# Tuning a nanobody against the sulfurtransferase GlpE

The target is GlpE, a thiosulfate sulfurtransferase from Usitatibacter. The site centers on its residues T32 to I38, where a loop runs into a helix, with the arginines R73 and R108 on the flanks.

Target sequence: MANAPVVREIPATELKAMFDRGETFELIDVRTRAERSIAEIHGSRLLDQGSYDALTQLDHDTPLVFTCHHGERSRQAAQHFAQLGFENVSNVSDGIDGWSLSVDPGVRRY

The binder is a 117-residue nanobody with three binding loops, CDR1 to CDR3. Its residues are numbered sequentially, without an antibody scheme.

Starting nanobody: QVQLQESGGGLVQAGGSLRLSCKASGIIFSIHTMTWYRQAPGKERELVALITSEGSTYTVDSVKGRFTISRDNVQNTVYLEMNNLKPEDTAVYYCNAETEDNLGSYWGQGTQVTVSS

Modelled complex:
């Protein structure tokens, strides 16, 4: 039987722990450019046409972590990449808002 | 063809109010983040306020409490309610639409706001 696509839901505190452990992964910000100009998680890259094309060419065992404002938009993007065959896909369930609240209060909320 | 049309600008005395509108056509308005930018003569274009497709809003500190952004997804229109206007608010105001995946970005032609002291 084919495996169903699986996206792990992780809080912003687990994303911080992944950075602290030195784990290798792609962190993808699926917010708009205007939103990113307010604040961003350091180490993230914006999803656009160019980065989408680059990401889809990665080996499917590449760990991918998706984030947005509150986790809803990024869940949809994460599910899309899991359906493309990526085997290690996570969604930051509380988004950059959760990152600001629980990890880095220097990141502006909106 | 995508069009964003700003309106509602003009000349106003300091302390006055204006409401800017930006009507969109040729896009699926409800999935776009709508943003107001402004550009004063000799300065860089700057973000003023935005509203996401989900309804979250942000306004920059210099206009917080004076400017309110809102949207009407039935009329495909975004608004900027500007109160207690100051001469430093004088600028051309531009409407911008972006999808959350950044595959589309569209701009209006701008509307002039002039605040006299």
């Amino acid at each position: 039987m084919a495996n169903a696509p699986v996206v792990r839901e992780i809080p912003a505190t687990e994303l911080k722990a992944m950075f602290d452990r030195g784990e290798t992964f792609e962190l993808i910000d699926v917010r708009t450019r205007a939103e990113r100009s307010i604040a961003e998680i350091h180490g993230s890259r914006l999803l656009d046409q160019g980065s989408y094309d680059a990401l889809t060419q990665l080996d499917h065992d590449t760990p991918l972590v998706f984030t947005c404002h509150h986790g809803e938009r990024s869940r949809q993007a994460a599910q899309h990449f899991a359906q493309l065959g990526f085997e290690n896909v996570s969604n930051v369930s509380d988004g950059i808002d959760g990152w600001s609240l629980s990890v880095d209060p220097g990141v502006r909320r909106y | 063809q995508v069009q964003l049309q700003e309106s509602g600008g003009g000349l106003v005395q300091a302390g006055g109010s204006l409401r800017l509108s930006c009507k969109a056509s040729g896009i699926i308005f409800s999935i776009h983040t709508m943003t107001w930018y402004r550009q004063a003569p000799g300065k860089e274009r700057e973000l003023v306020a935005l509203i996401t497709s989900e309804g979250s809003t942000y306004t920059v500190d210099s206009v917080k409490g004076r400017f309110t952004i809102s949207r009407d997804n039935v009329q495909n229109t975004v608004y900027l309610e500007m109160n207690n206007l100051k001469p430093e608010d004088t600028a051309v105001y531009y409407c911008n639409a972006e999808t959350e995946d950044n595959l589309g970005s569209y701009w209006g032609q701008g509307t002039q706001v002039t605040v006299s002291s």

Every structure and binding outcome here is a computational estimate, and none has been measured. Each mutation is made in the nanobody and compared with the reference, meaning the best design so far.

## 1. E54I

Problem: What happens when isoleucine replaces this CDR2 glutamate?

Solution: E54I is predicted to bind worse. E54 packs against the target's R73 and forms a salt bridge with it, whereas the mutant has no reliable docked position. A hydrophobic side chain probably sits poorly in these polar surroundings.

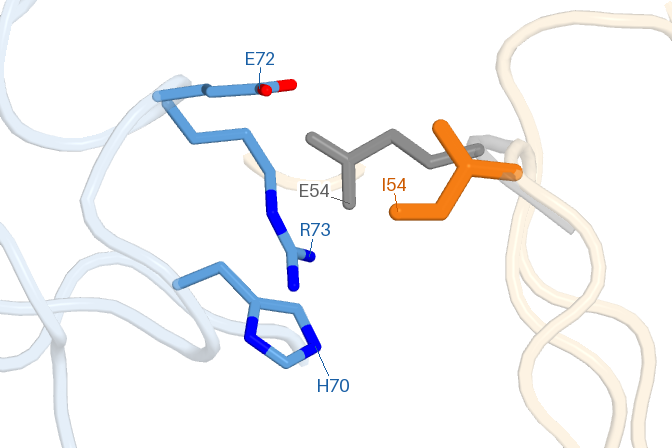
E54I near the target's H70, E72 and R73, with the old side chain in gray, the new one in orange and target residues in blue. Here and below, any dashes link polar atoms that lie close in one sampled model; some don't hold up in repeat predictions, and the text doesn't count them.

## 2. E98Q

Problem: Can glutamine stand in for glutamate at this CDR3 position?

Solution: E98Q is far inferior by the score. E98 rests on the target's T32 and R33 and hydrogen-bonds to the backbone of R33 and A34. With glutamine, the model cannot place the nanobody confidently. Backbone NH groups at the start of a helix favor a negative partner, so a neutral amide may be a poor substitute despite its similar shape.

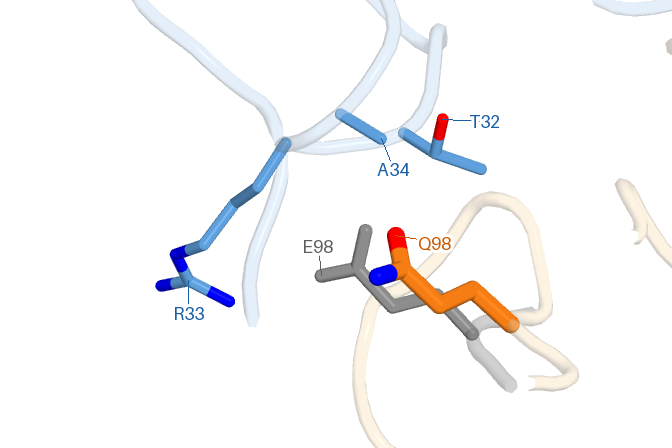
E98Q beside the target's T32, R33 and A34.

## 3. H32A

Problem: What does trimming this CDR1 histidine to alanine do?

Solution: The mutant is predicted to bind better and becomes the reference. Neither side chain touches the target consistently, and the nanobody's N102 even loses its packing and backbone hydrogen bond with the target's R33. The contacts do not explain the gain, though an effect on loop shape is possible.

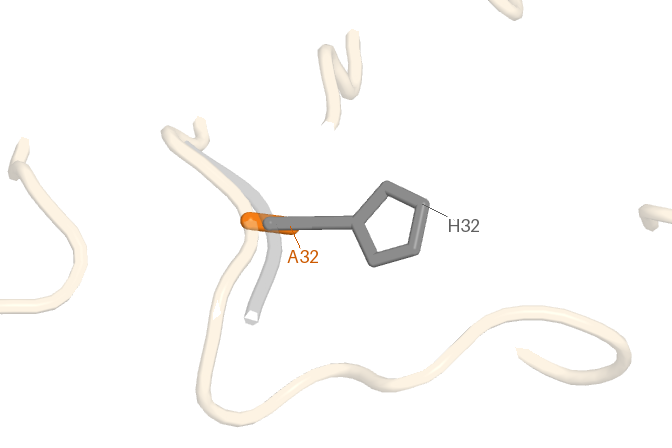
H32A, with no target residue close enough to draw.

## 4. G104Y

Problem: How does tyrosine fare in place of this CDR3 glycine?

Solution: G104Y is superior by the score, so it joins H32A in the reference. Position 104 has no lasting target contact before or after. Replacing glycine restricts the backbone and might steady CDR3, but that is only an inference.

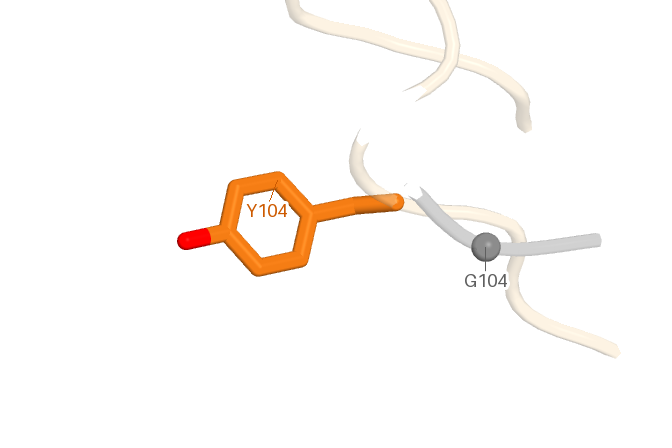
G104Y, with no target residue in drawing range.

## 5. L50W

Problem: What if this leucine at the start of CDR2 grows into tryptophan?

Solution: Predicted binding is far worse. L50 lies against A34, E35 and I38 on the target's helix, and the mutant yields no trustworthy arrangement of the complex. The large ring system probably cannot fit the space that leucine fills.

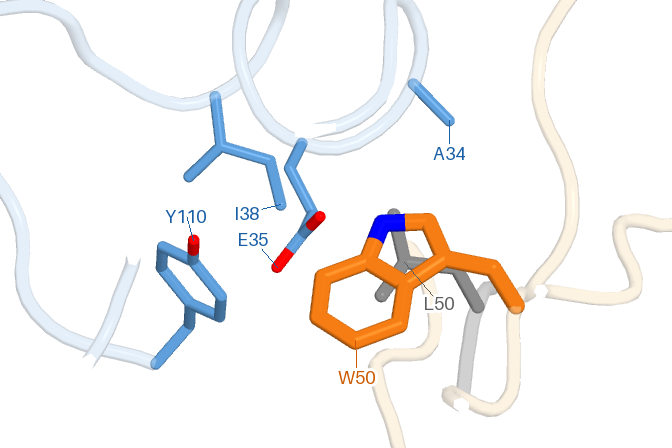
L50W among the target's A34, E35, I38 and Y110.

## 6. L50A

Problem: What if the same leucine shrinks to alanine?

Solution: L50A is also far inferior by the score, and its docking is uncertain. Alanine likely falls short of the target's A34, E35 and I38. Together, the two substitutions suggest that this spot needs a hydrophobic side chain of about leucine's size.

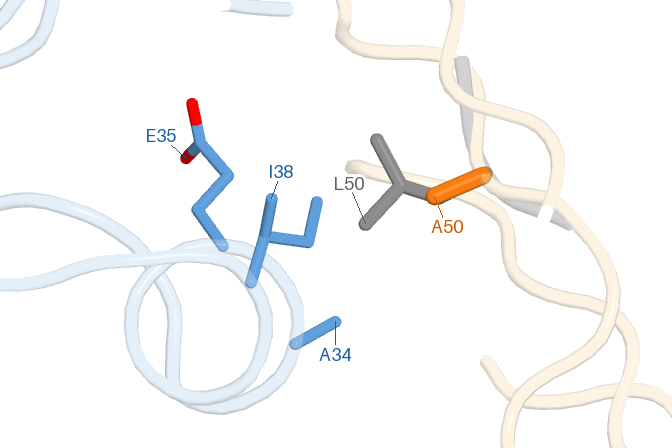
L50A facing the target's A34, E35 and I38.

## 7. T33D

Problem: How does aspartate compare with threonine at this CDR1 position?

Solution: The mutant is predicted to bind far worse. The nanobody's T33 packs against the target's T32, but with aspartate no convincing binding mode emerges. A negative charge here would lie near the target's E35, so repulsion is a plausible cause.

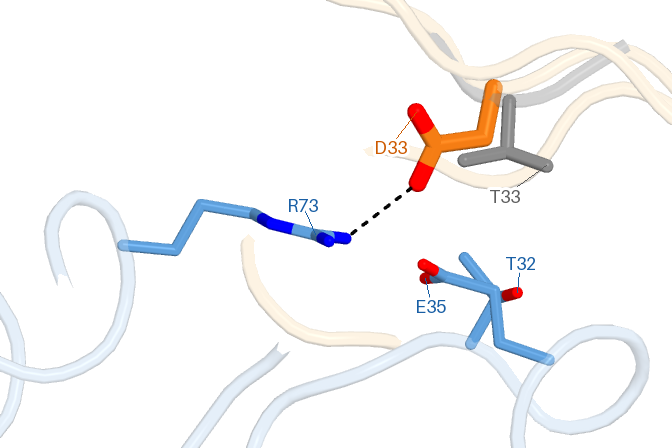
T33D near the target's T32, E35 and R73.

## 8. S56R

Problem: What follows when this CDR2 serine becomes arginine?

Solution: By the score, S56R is far inferior. S56 only grazes the target's H69 and H70, and the mutant cannot be positioned with confidence. A long, positive side chain may crowd these histidines, so a light contact need not mean spare room.

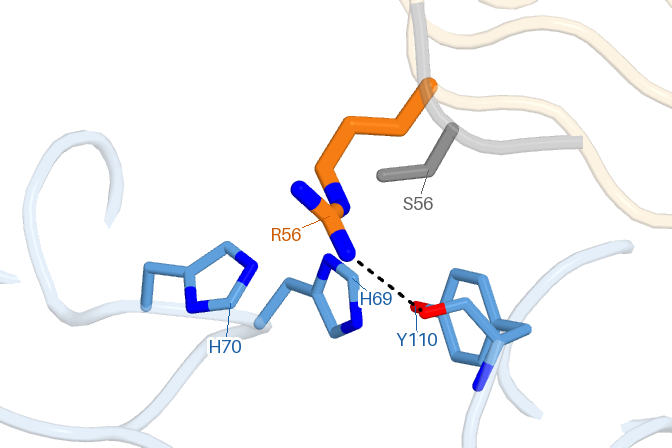
S56R near the target's H69, H70 and Y110.

## 9. D101W

Problem: What does tryptophan do in place of this CDR3 aspartate?

Solution: D101W is predicted to bind better and is carried forward. D101 merely brushes the target's L47 and D48, while W101 packs against the target's L47, Y52, A77 and H80. This largely hydrophobic and aromatic patch probably suits a broad ring better than a small acid. Elsewhere, the target's R108 regains a salt bridge to the nanobody's D61, seen in the starting design, and loses a hydrogen bond to the nanobody's Y58.

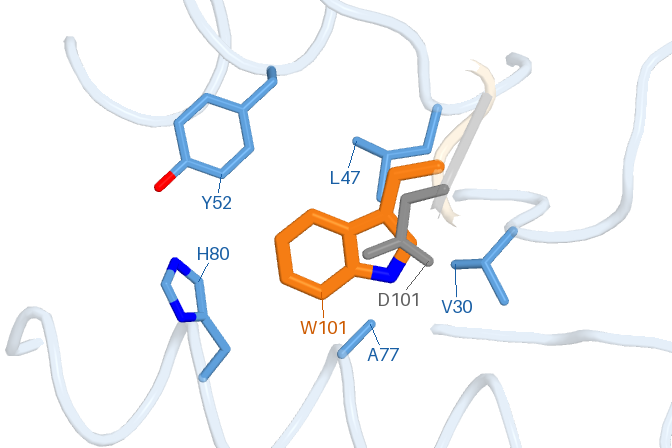
D101W with the target's V30, L47, Y52, A77 and H80.

## 10. I28T

Problem: Does it matter whether this CDR1 residue is isoleucine or threonine?

Solution: The score is essentially unchanged, and I28 stays. Neither residue makes a steady contact with the target, which may be why the added polarity has little effect.

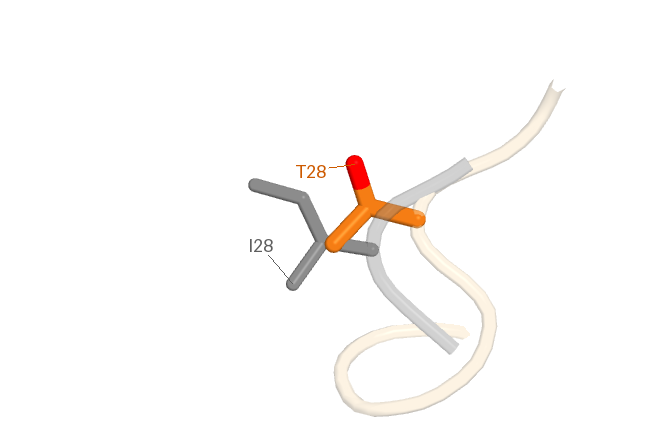
I28T, with no target residue near enough to show.

## 11. E98W

Problem: How does tryptophan fare in place of the CDR3 glutamate at 98?

Solution: E98W is predicted to bind far worse. Tryptophan still touches the target's T32 but gives up the packing on R33 and the backbone hydrogen bonds to R33 and A34.

Other contacts shift too. The nanobody's W101 trades the target's Y52 for V30 and Q76, and its L103 picks up Y52. Its T52 leaves the target's E35, and its N102 leaves the target's T32. As with E98Q, losing the carboxylate seems to remove an anchor.

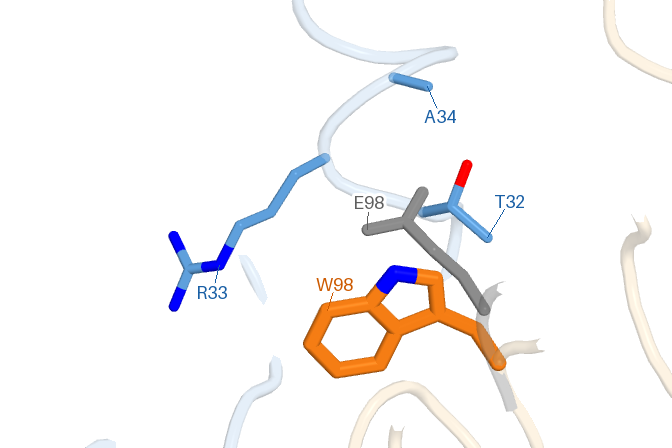
E98W beside the target's T32, R33 and A34.

## 12. S30R

Problem: What is the effect of arginine in place of this CDR1 serine?

Solution: Predicted binding stays about level, so the reference keeps S30. Neither side chain engages the target consistently. Unlike at position 56, arginine presumably has room here.

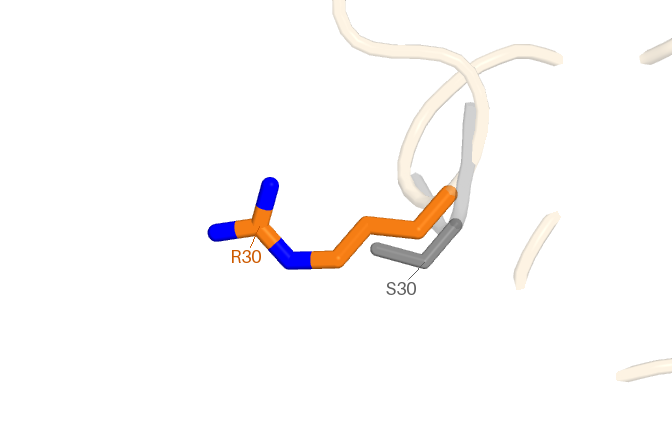
S30R, with no target residue close enough to appear.

## 13. F29D

Problem: What happens when this CDR1 phenylalanine becomes aspartate?

Solution: F29D is superior by the score and enters the reference. Neither residue has a steady target contact, but the interface adjusts. The nanobody's T33 gains a hydrogen bond to the target's T32 and packs on E35, which the nanobody's T52 no longer touches. In CDR3, N102 adds packing on the target's L46. The benefit is probably indirect, perhaps through a reseating of CDR1.

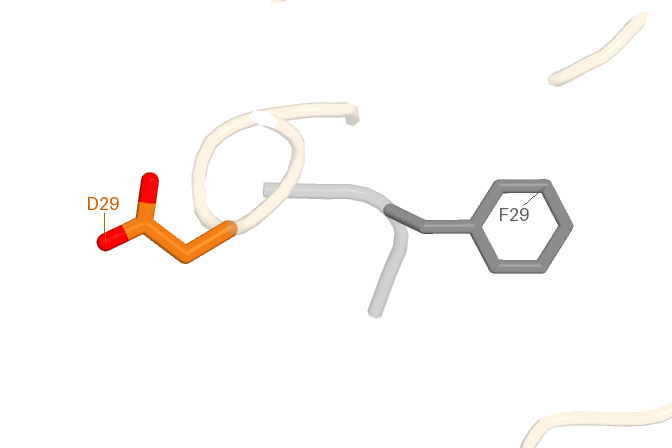
F29D, with the old binder overlaid on the new pose and no target residue close enough to draw.

## 14. E54D

Problem: What if the CDR2 glutamate at 54 is shortened to aspartate?

Solution: The mutant and the reference are about equal by the score, and E54 stays. D54 loses the packing and salt bridge with the target's R73 and only skims H70. That bridge apparently contributes little in this design.

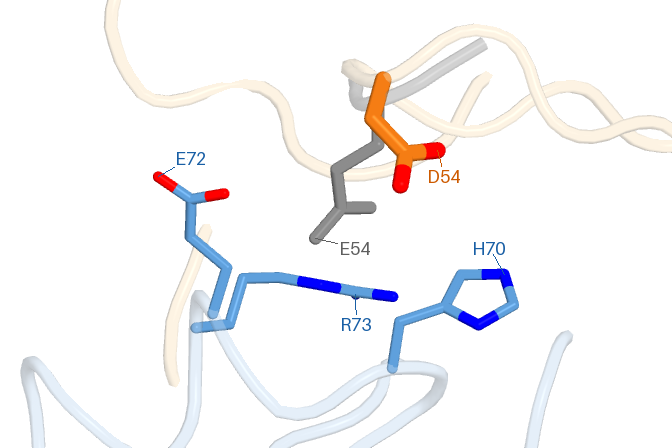
E54D near the target's H70, E72 and R73.

## 15. E54N

Problem: And what if position 54 carries a neutral asparagine?

Solution: E54N is predicted to bind about as well as the reference and is not kept. Like aspartate, it leaves the target's R73 and lightly touches H70. Polarity may therefore matter more here than charge, although the unfavorable isoleucine was tested on an earlier reference.

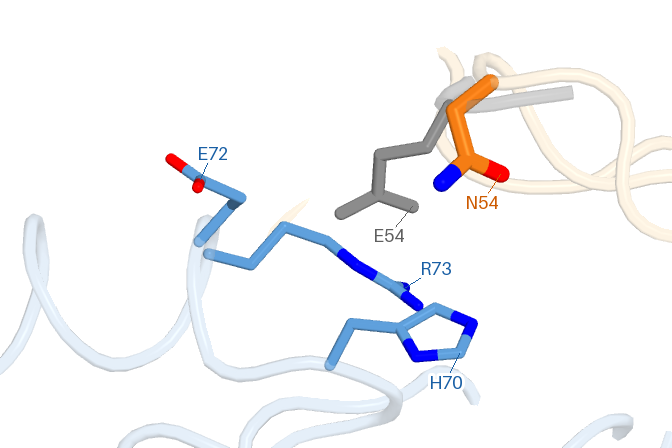
E54N near the target's H70, E72 and R73.

## 16. E100F

Problem: How does phenylalanine compare with this CDR3 glutamate?

Solution: The score shows no real difference, so E100 remains. E100 touches the target's R73 in the starting design but has no steady contact in the current reference. F100 does pack on R73, as aromatic rings often do with arginine, yet the added contact brings no predicted gain.

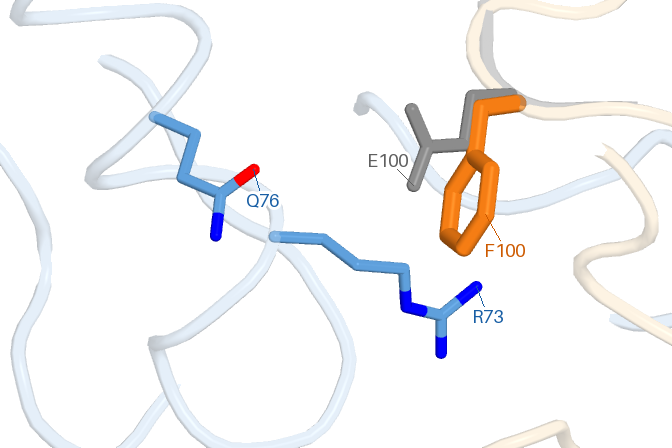
E100F near the target's R73 and Q76.

## What the predictions favor

The best design is the one from mutant 13, carrying F29D, H32A, D101W and G104Y. It is predicted to bind far better than the starting nanobody, and its interface is modelled with confidence.

Final nanobody: QVQLQESGGGLVQAGGSLRLSCKASGIIDSIATMTWYRQAPGKERELVALITSEGSTYTVDSVKGRFTISRDNVQNTVYLEMNNLKPEDTAVYYCNAETEWNLYSYWGQGTQVTVSS

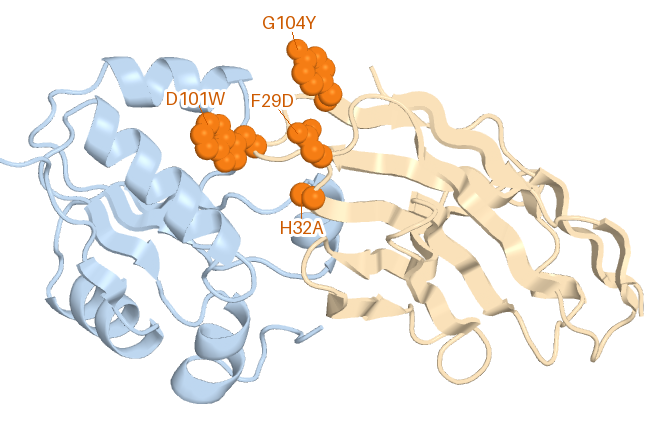
The final complex, with the target in pale blue, the nanobody in pale orange and the side chains that differ from the start as orange spheres.

At the core, the predictions favor a glutamate at nanobody position 98, hydrogen-bonded to the target's backbone at A34. They also favor a medium-sized hydrophobic residue at 50 against the target's A34 and E35, and a small, neutral threonine at 33 against its T32. A large aromatic at 101 suits the patch formed by the target's L47, Y52, A77 and H80.

Other contacts are present but untested by mutation. The nanobody's N102 hydrogen-bonds to the target's backbone at R31, R33 and L47. Its Y58 packs on the target's I38, R108 and Y110, and its D61 pairs with R108. Away from direct contact, the predictions prefer D29, A32 and Y104 in the nanobody, while positions 28, 30 and 100 tolerate the changes tried.

Nanobody position 54 appears to need only a polar side chain. The changes to avoid are a hydrophobic residue there, loss of the acid at 98, a much larger or smaller residue at 50, aspartate at 33 and arginine at 56.